Editing a nanobody against maleate isomerase

Target, maleate isomerase: METEIPALLRAREAILSDRFTFHASRMRMKNVSKEELERMDDDSLRCAVELSDAAVEVQAYACLVAIMSRGMGYHKVSQQRLHDATVTNGLPTPIVSSAGALVDSLHTIGAKKVSIICPYMKPLTRMVVDYIESEGIEVQDFMALEIPNNLDVAAQDPNAPAELWKKLDVTGIDAIVASACVQMPSLPAIENIEKASGIPTISAAVATTYEILKTLNLEPVAPGGGFLLSGK

Starting nanobody, numbered sequentially along the chain: QVQLQESGGGLVQPGGSLRLSCAASGDVSRISLMGWYRQSPGKQRELVATISSEGSTDHVYSVKGRFTISRENAKNAWYLQMNSLKPEDTGVYYCHAVLKGGEESWGQGTQVTVSS

Every structure and outcome here was a computed prediction, and none was measured at the bench.

1. The binder's aspartate 58 in CDR2 was changed to tyrosine, and glycine 101 in CDR3 to lysine. Asp58 had formed a salt bridge with target Lys76, and Gly101 a backbone hydrogen bond to target Thr88. Together the edits impaired predicted binding, so the starting design remained the template for further edits. Tyr58 hydrogen-bonded to target Glu135 and Lys101 kept the Thr88 bond, but the salt bridge disappeared, as did framework contacts with target Met72. Those losses may have outweighed the gains.

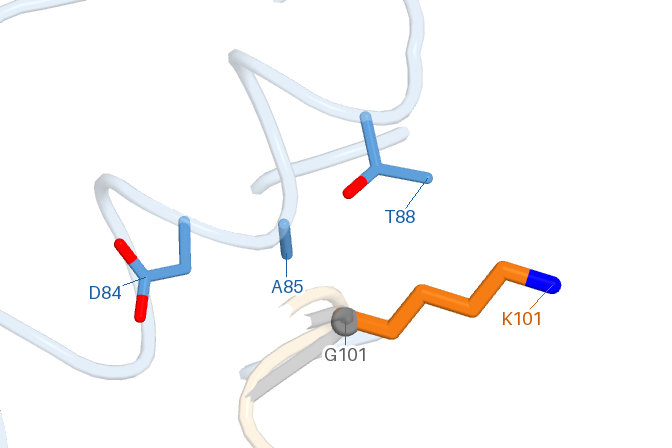
Glycine 101 to lysine beside target Asp84, Ala85 and Thr88, with the old residue gray, the new one orange and the target's residues blue. In every panel, a dashed line is a polar contact in that particular model; the description keeps to bonds found in a majority of the models.

2. Serine 32 in CDR1 was changed to leucine, and leucine 99 in CDR3 to isoleucine. Ser32 had hydrogen-bonded to target Asp84, which Leu99 only grazed. In silico the pair looked like a downgrade, and it was dropped. The variant could not be placed reliably on the target. Leucine cannot make serine's side-chain hydrogen bond, a possible cost, though neither edit was tested alone.

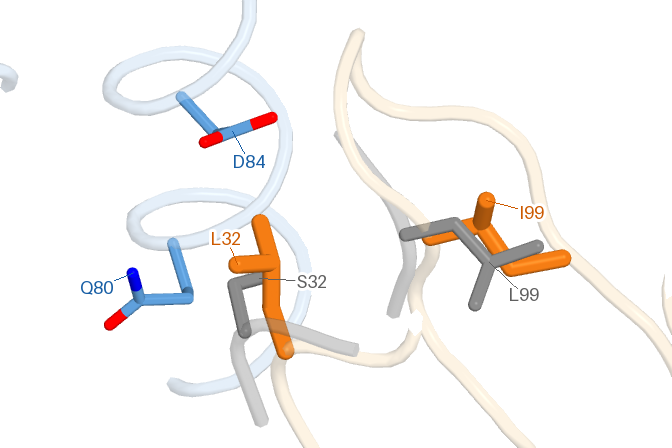
Serine 32 to leucine and leucine 99 to isoleucine, with target Gln80 and Asp84.

3. Glutamate 104 in CDR3 was changed to asparagine. Glu104 had formed salt bridges with target Arg70 and Arg81 while lying against the latter. The predicted change in binding was a large decrease, and the template stood. No trustworthy arrangement of the complex emerged. Shorter and uncharged, asparagine probably gave up the salt bridges without supplying other contact in their place.

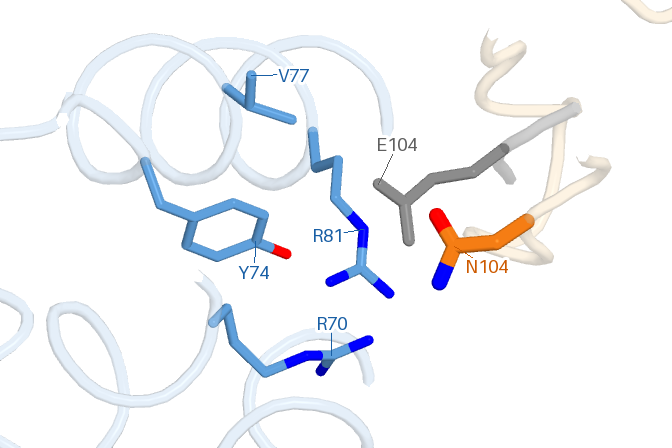
Glutamate 104 to asparagine, with target Arg70, Tyr74, Val77 and Arg81.

4. Leucine 99 to isoleucine was paired with glycine 101 to leucine. Leu99 had brushed target Asp84, and the Gly101 backbone had bonded to target Thr88. Modelled affinity was severely compromised, and neither edit was kept. The structure was too uncertain to read contacts from. A bulky replacement for glycine may have restricted CDR3, although Ile99, shared with step 2, was also suspect.

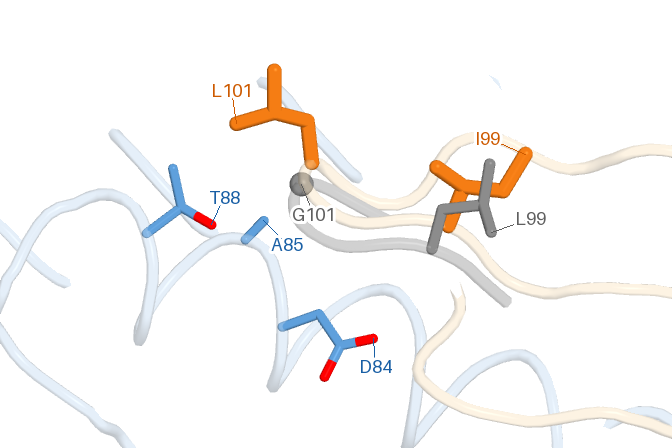
Glycine 101 to leucine and leucine 99 to isoleucine, near target Asp84, Ala85 and Thr88.

5. In CDR3, glycine 102 was changed to aspartate and glutamate 104 to serine. Gly102 had made a backbone hydrogen bond to target Arg81, one of Glu104's salt-bridge partners. The predicted grip loosened greatly, leaving the template unchanged. There was no dependable pose to inspect. Serine may have been too short to span the arginines, and aspartate may have disturbed a backbone shape that needed glycine.

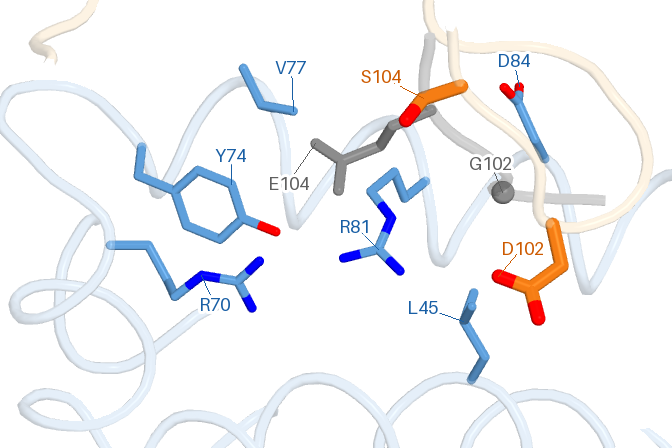
Glycine 102 to aspartate and glutamate 104 to serine, with target residues including Arg70 and Arg81.

6. Leucine 33 in CDR1 was changed to methionine, and leucine 99 to tyrosine. Leu33 had rested on target Gln80, while Leu99 scarcely reached target Asp84. The computed effect was about neutral, and the pair was not adopted. Met33 still met Gln80 and Tyr99 stayed at the margin, suggesting that neither added useful contact.

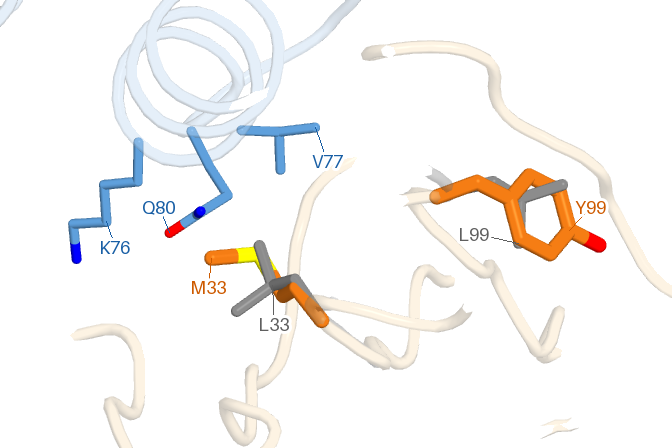
Leucine 33 to methionine and leucine 99 to tyrosine, with target Lys76, Val77 and Gln80.

7. Leucine 33, which lay against target Gln80, was changed to alanine. Introduced alone, the edit had essentially no effect on predicted binding, and the template kept leucine. Even alanine's methyl group reached Gln80, so the rest of the leucine side chain apparently contributed little.

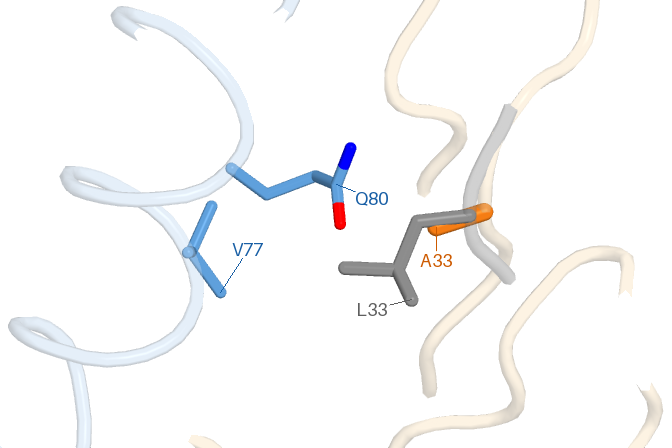
Leucine 33 to alanine, beside target Val77 and Gln80.

8. Serine 32, hydrogen-bonded to Asp84 on a target helix, was changed to threonine. Checked in silico, this looked like an upgrade, and it became the template. Thr32 kept the hydrogen bond and also nestled against Asp84. Threonine retains the hydroxyl and adds a methyl group, which likely provided a closer fit.

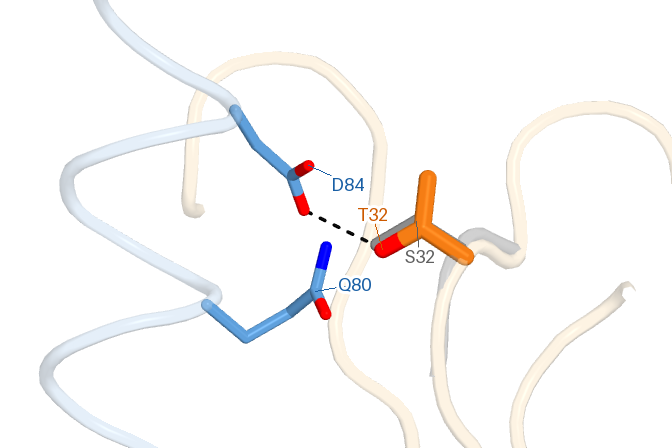
Serine 32 to threonine, beside target Gln80 and Asp84.

9. Aspartate 58 was changed to proline, and glutamate 104 to methionine. Both acids had formed salt bridges, Asp58 with target Lys76 and Glu104 with target Arg70 and Arg81. Predicted binding showed a large increase, and both edits entered the template. Pro58 sat against Lys76 and Met104 against both arginines, while the hydrogen bonds from Thr32 to target Asp84 and Gly101 to target Thr88 were lost. Lysine and arginine have long hydrocarbon stems, and covering these may have been worth more than pairing their charges. Proline may also have stiffened the backbone, but the two edits' shares could not be separated.

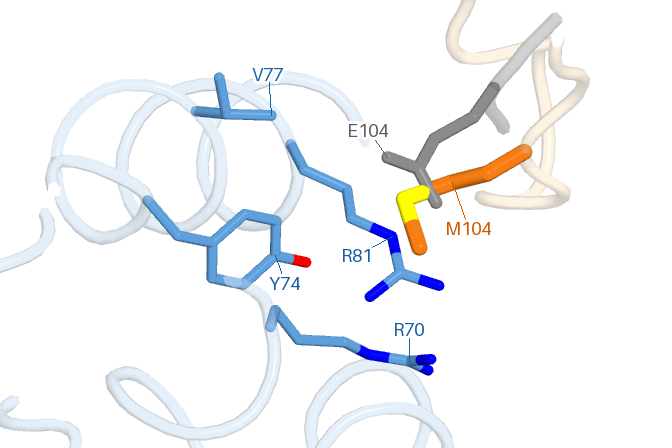
Glutamate 104 to methionine, with target Arg70, Tyr74, Val77 and Arg81.

10. Proline 58 was changed to glycine, and lysine 100 in CDR3 to glutamate. Pro58 had leaned on target Lys76, and Lys100 had only skimmed target Thr88. Expected affinity was badly compromised, and the pair was discarded. The variant's placement was uncertain. Glycine would remove proline's contact surface and rigidity, though the charge reversal at position 100 could also have mattered.

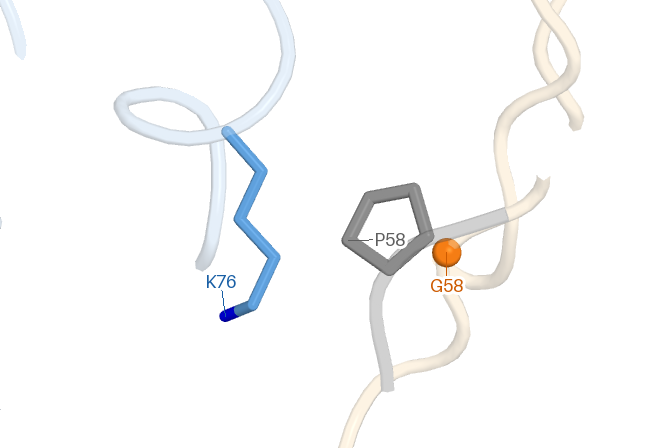
Proline 58 to glycine near target Lys76, with the variant overlaid on the template's pose.

11. Threonine 32 was changed to aspartate, and valine 98 in CDR3 to arginine. Thr32 by then only brushed target Asp84, while Val98 pressed against target Arg81. The modelled grip loosened sharply, so the template was retained. No reliable complex was obtained. Each edit would put a charge near a like one, Asp32 by Asp84 and Arg98 by Arg81, making repulsion a plausible cause.

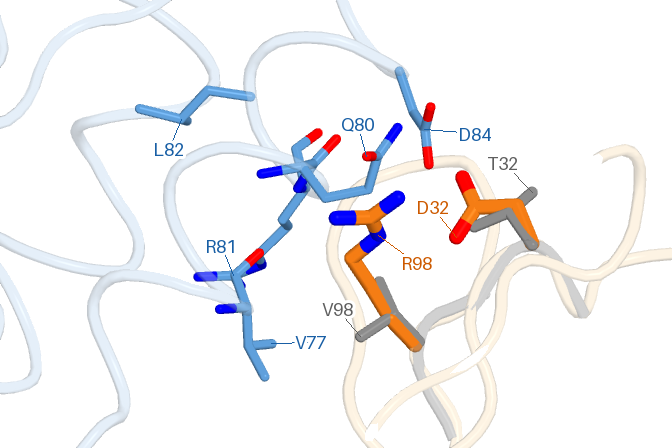
Valine 98 to arginine and threonine 32 to aspartate, overlaid on the template's pose near target Gln80, Arg81 and Asp84.

12. Lysine 100 was changed to histidine, and glycine 101 to serine. The old residues had made only glancing contact with target Thr88 and Leu45, respectively. The prediction was unfavorable, and the edits were set aside. His100 gained a backbone hydrogen bond to Thr88, but binder Pro58 left target Lys76, and framework Gln44 lost target Met68 and Gly71. A local gain in CDR3 seemed to have shifted the binder at a cost elsewhere.

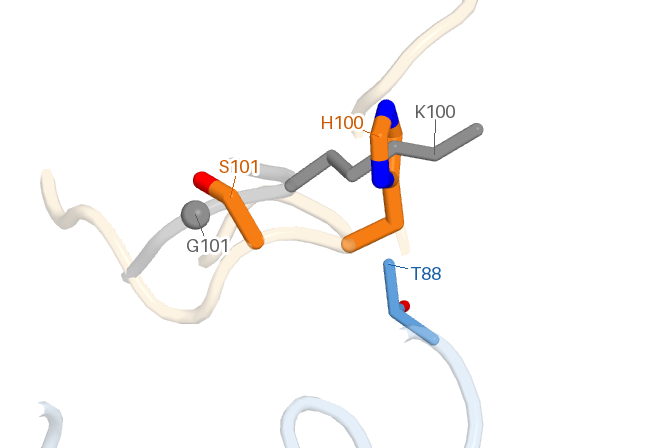
Lysine 100 to histidine and glycine 101 to serine, beside target Thr88.

13. Valine 98 was changed to isoleucine, and methionine 104 back to glutamate. Both had rested against target Arg81, and Met104 also against target Arg70. In this template the pair impaired predicted binding and was not kept. Ile98 additionally reached target Val77. Glu104 regained its salt bridges but sat near the like-charged target Asp42, while binder Arg45 came close to Arg70. These repulsions may explain a preference for methionine, although Ile98 could have shared the blame.

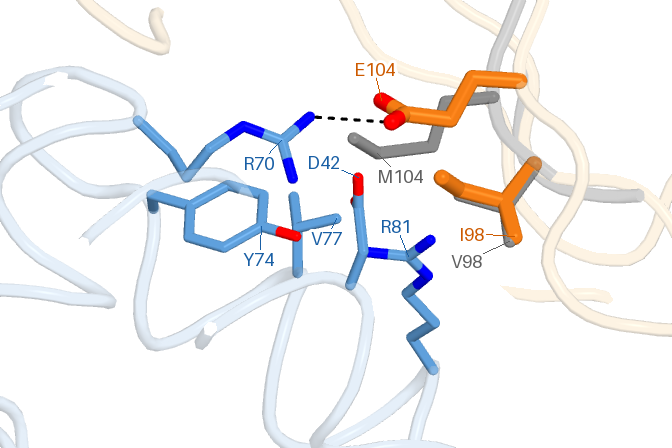
Methionine 104 to glutamate and valine 98 to isoleucine, with target Asp42, Arg70, Val77 and Arg81.

14. Valine 98 was changed to tyrosine, and glycine 102 to asparagine. Both had engaged target Arg81, Val98 by packing and Gly102 through a backbone hydrogen bond. Computationally this looked like a major downgrade, and the template stood. Without a credible pose, crowding around Arg81 by the larger side chains remained only a guess.

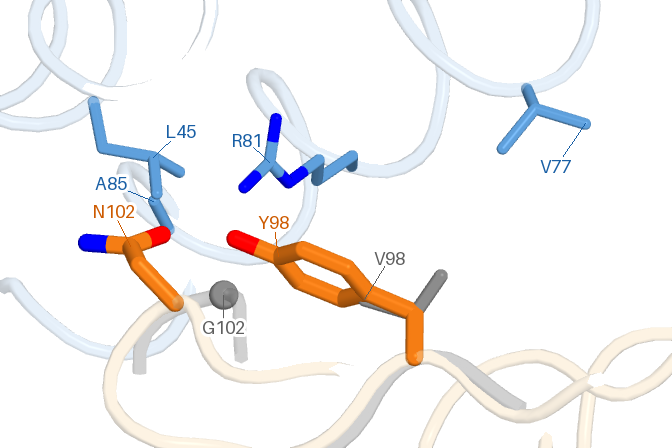
Glycine 102 to asparagine and valine 98 to tyrosine, overlaid on the template's pose near target Leu45, Val77, Arg81 and Ala85.

15. Threonine 50 in CDR2 was changed to asparagine, and glycine 101 to alanine. They had lightly touched target Val77 and Leu45, respectively. Computed binding decreased steeply, and both edits were dropped. The new residues remained marginal, and Thr32 recovered its bond to target Asp84. However, Met104 lost target Arg70, and binder Gln44 again lost target Met68 and Gly71. This suggested a shifted binder, but contacts at the edited sites did not explain so large a fall.

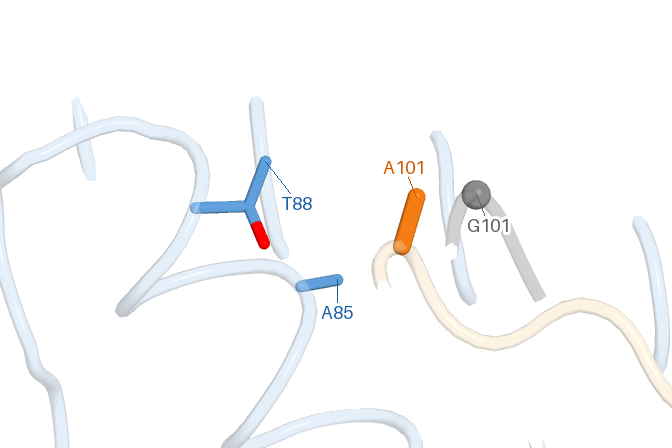
Glycine 101 to alanine, near target Ala85 and Thr88.

16. In CDR1, valine 28 was changed to threonine and leucine 33 to isoleucine. Val28 had made no consistent contact, while Leu33 in this template touched target Val77 and Gln80. Predicted affinity improved, and the variant became the template. Ile33 lay against target Gln80 and Arg81, binder Ser53 gained a hydrogen bond to target Asp84, and Thr28 found no lasting partner. Isoleucine's branching near the backbone may have fitted the helix in a way that leucine, methionine and alanine did not, though an indirect effect of Thr28 remained possible.

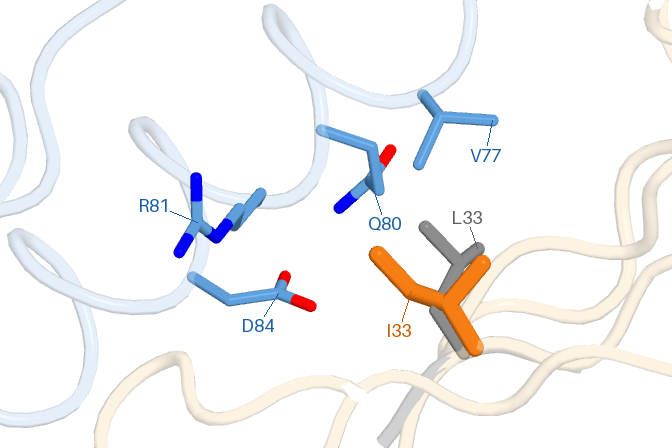
Leucine 33 to isoleucine, with target Val77, Gln80, Arg81 and Asp84.

The best design came from step 16. It carried Thr28, Thr32, Ile33, Pro58 and Met104, had a confidently modelled interface, and was predicted to bind far better than the start.

Final nanobody: QVQLQESGGGLVQPGGSLRLSCAASGDTSRITIMGWYRQSPGKQRELVATISSEGSTPHVYSVKGRFTISRENAKNAWYLQMNSLKPEDTGVYYCHAVLKGGEMSWGQGTQVTVSS

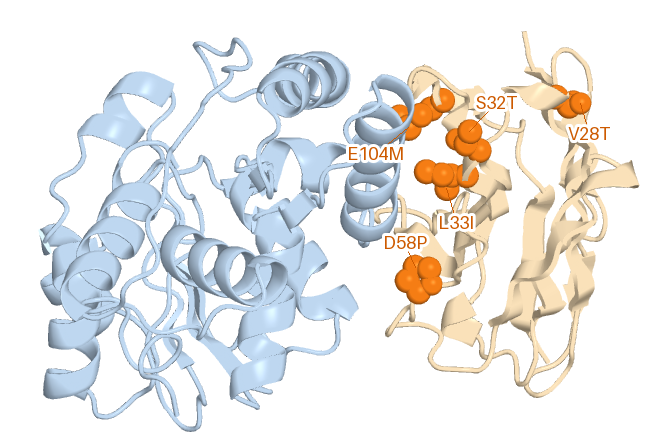
The whole final complex, with the target pale blue, the binder pale orange and the side chains that differ from the start as orange spheres.

The predictions favored a binder that covered the target's helical surface from Arg70 to Asp84 with largely nonpolar side chains. The biggest gain came jointly from proline at 58, against target Lys76, and a long, uncharged methionine at 104, which finally touched target Arg70, Tyr74 and Arg81. Branched hydrophobic residues at 33 and 98 and the Gly102 backbone also met Arg81. Small hydroxyl side chains suited target Gln80 and Asp84: binder Ser53 bonded to both, and threonine at 32 helped when introduced, though its bond did not persist. In the framework, Arg45, Glu46 and Leu47 held the target loop around Met72, and Tyr61 rested on target Glu135 and Gly136.

The predictions disfavored a short polar residue at 104, shown most directly by asparagine. On the weaker evidence of paired edits, they also disfavored replacing Gly101 or Gly102, enlarging Val98, putting glycine or tyrosine at 58, and placing like charges beside target Arg81 or Asp84.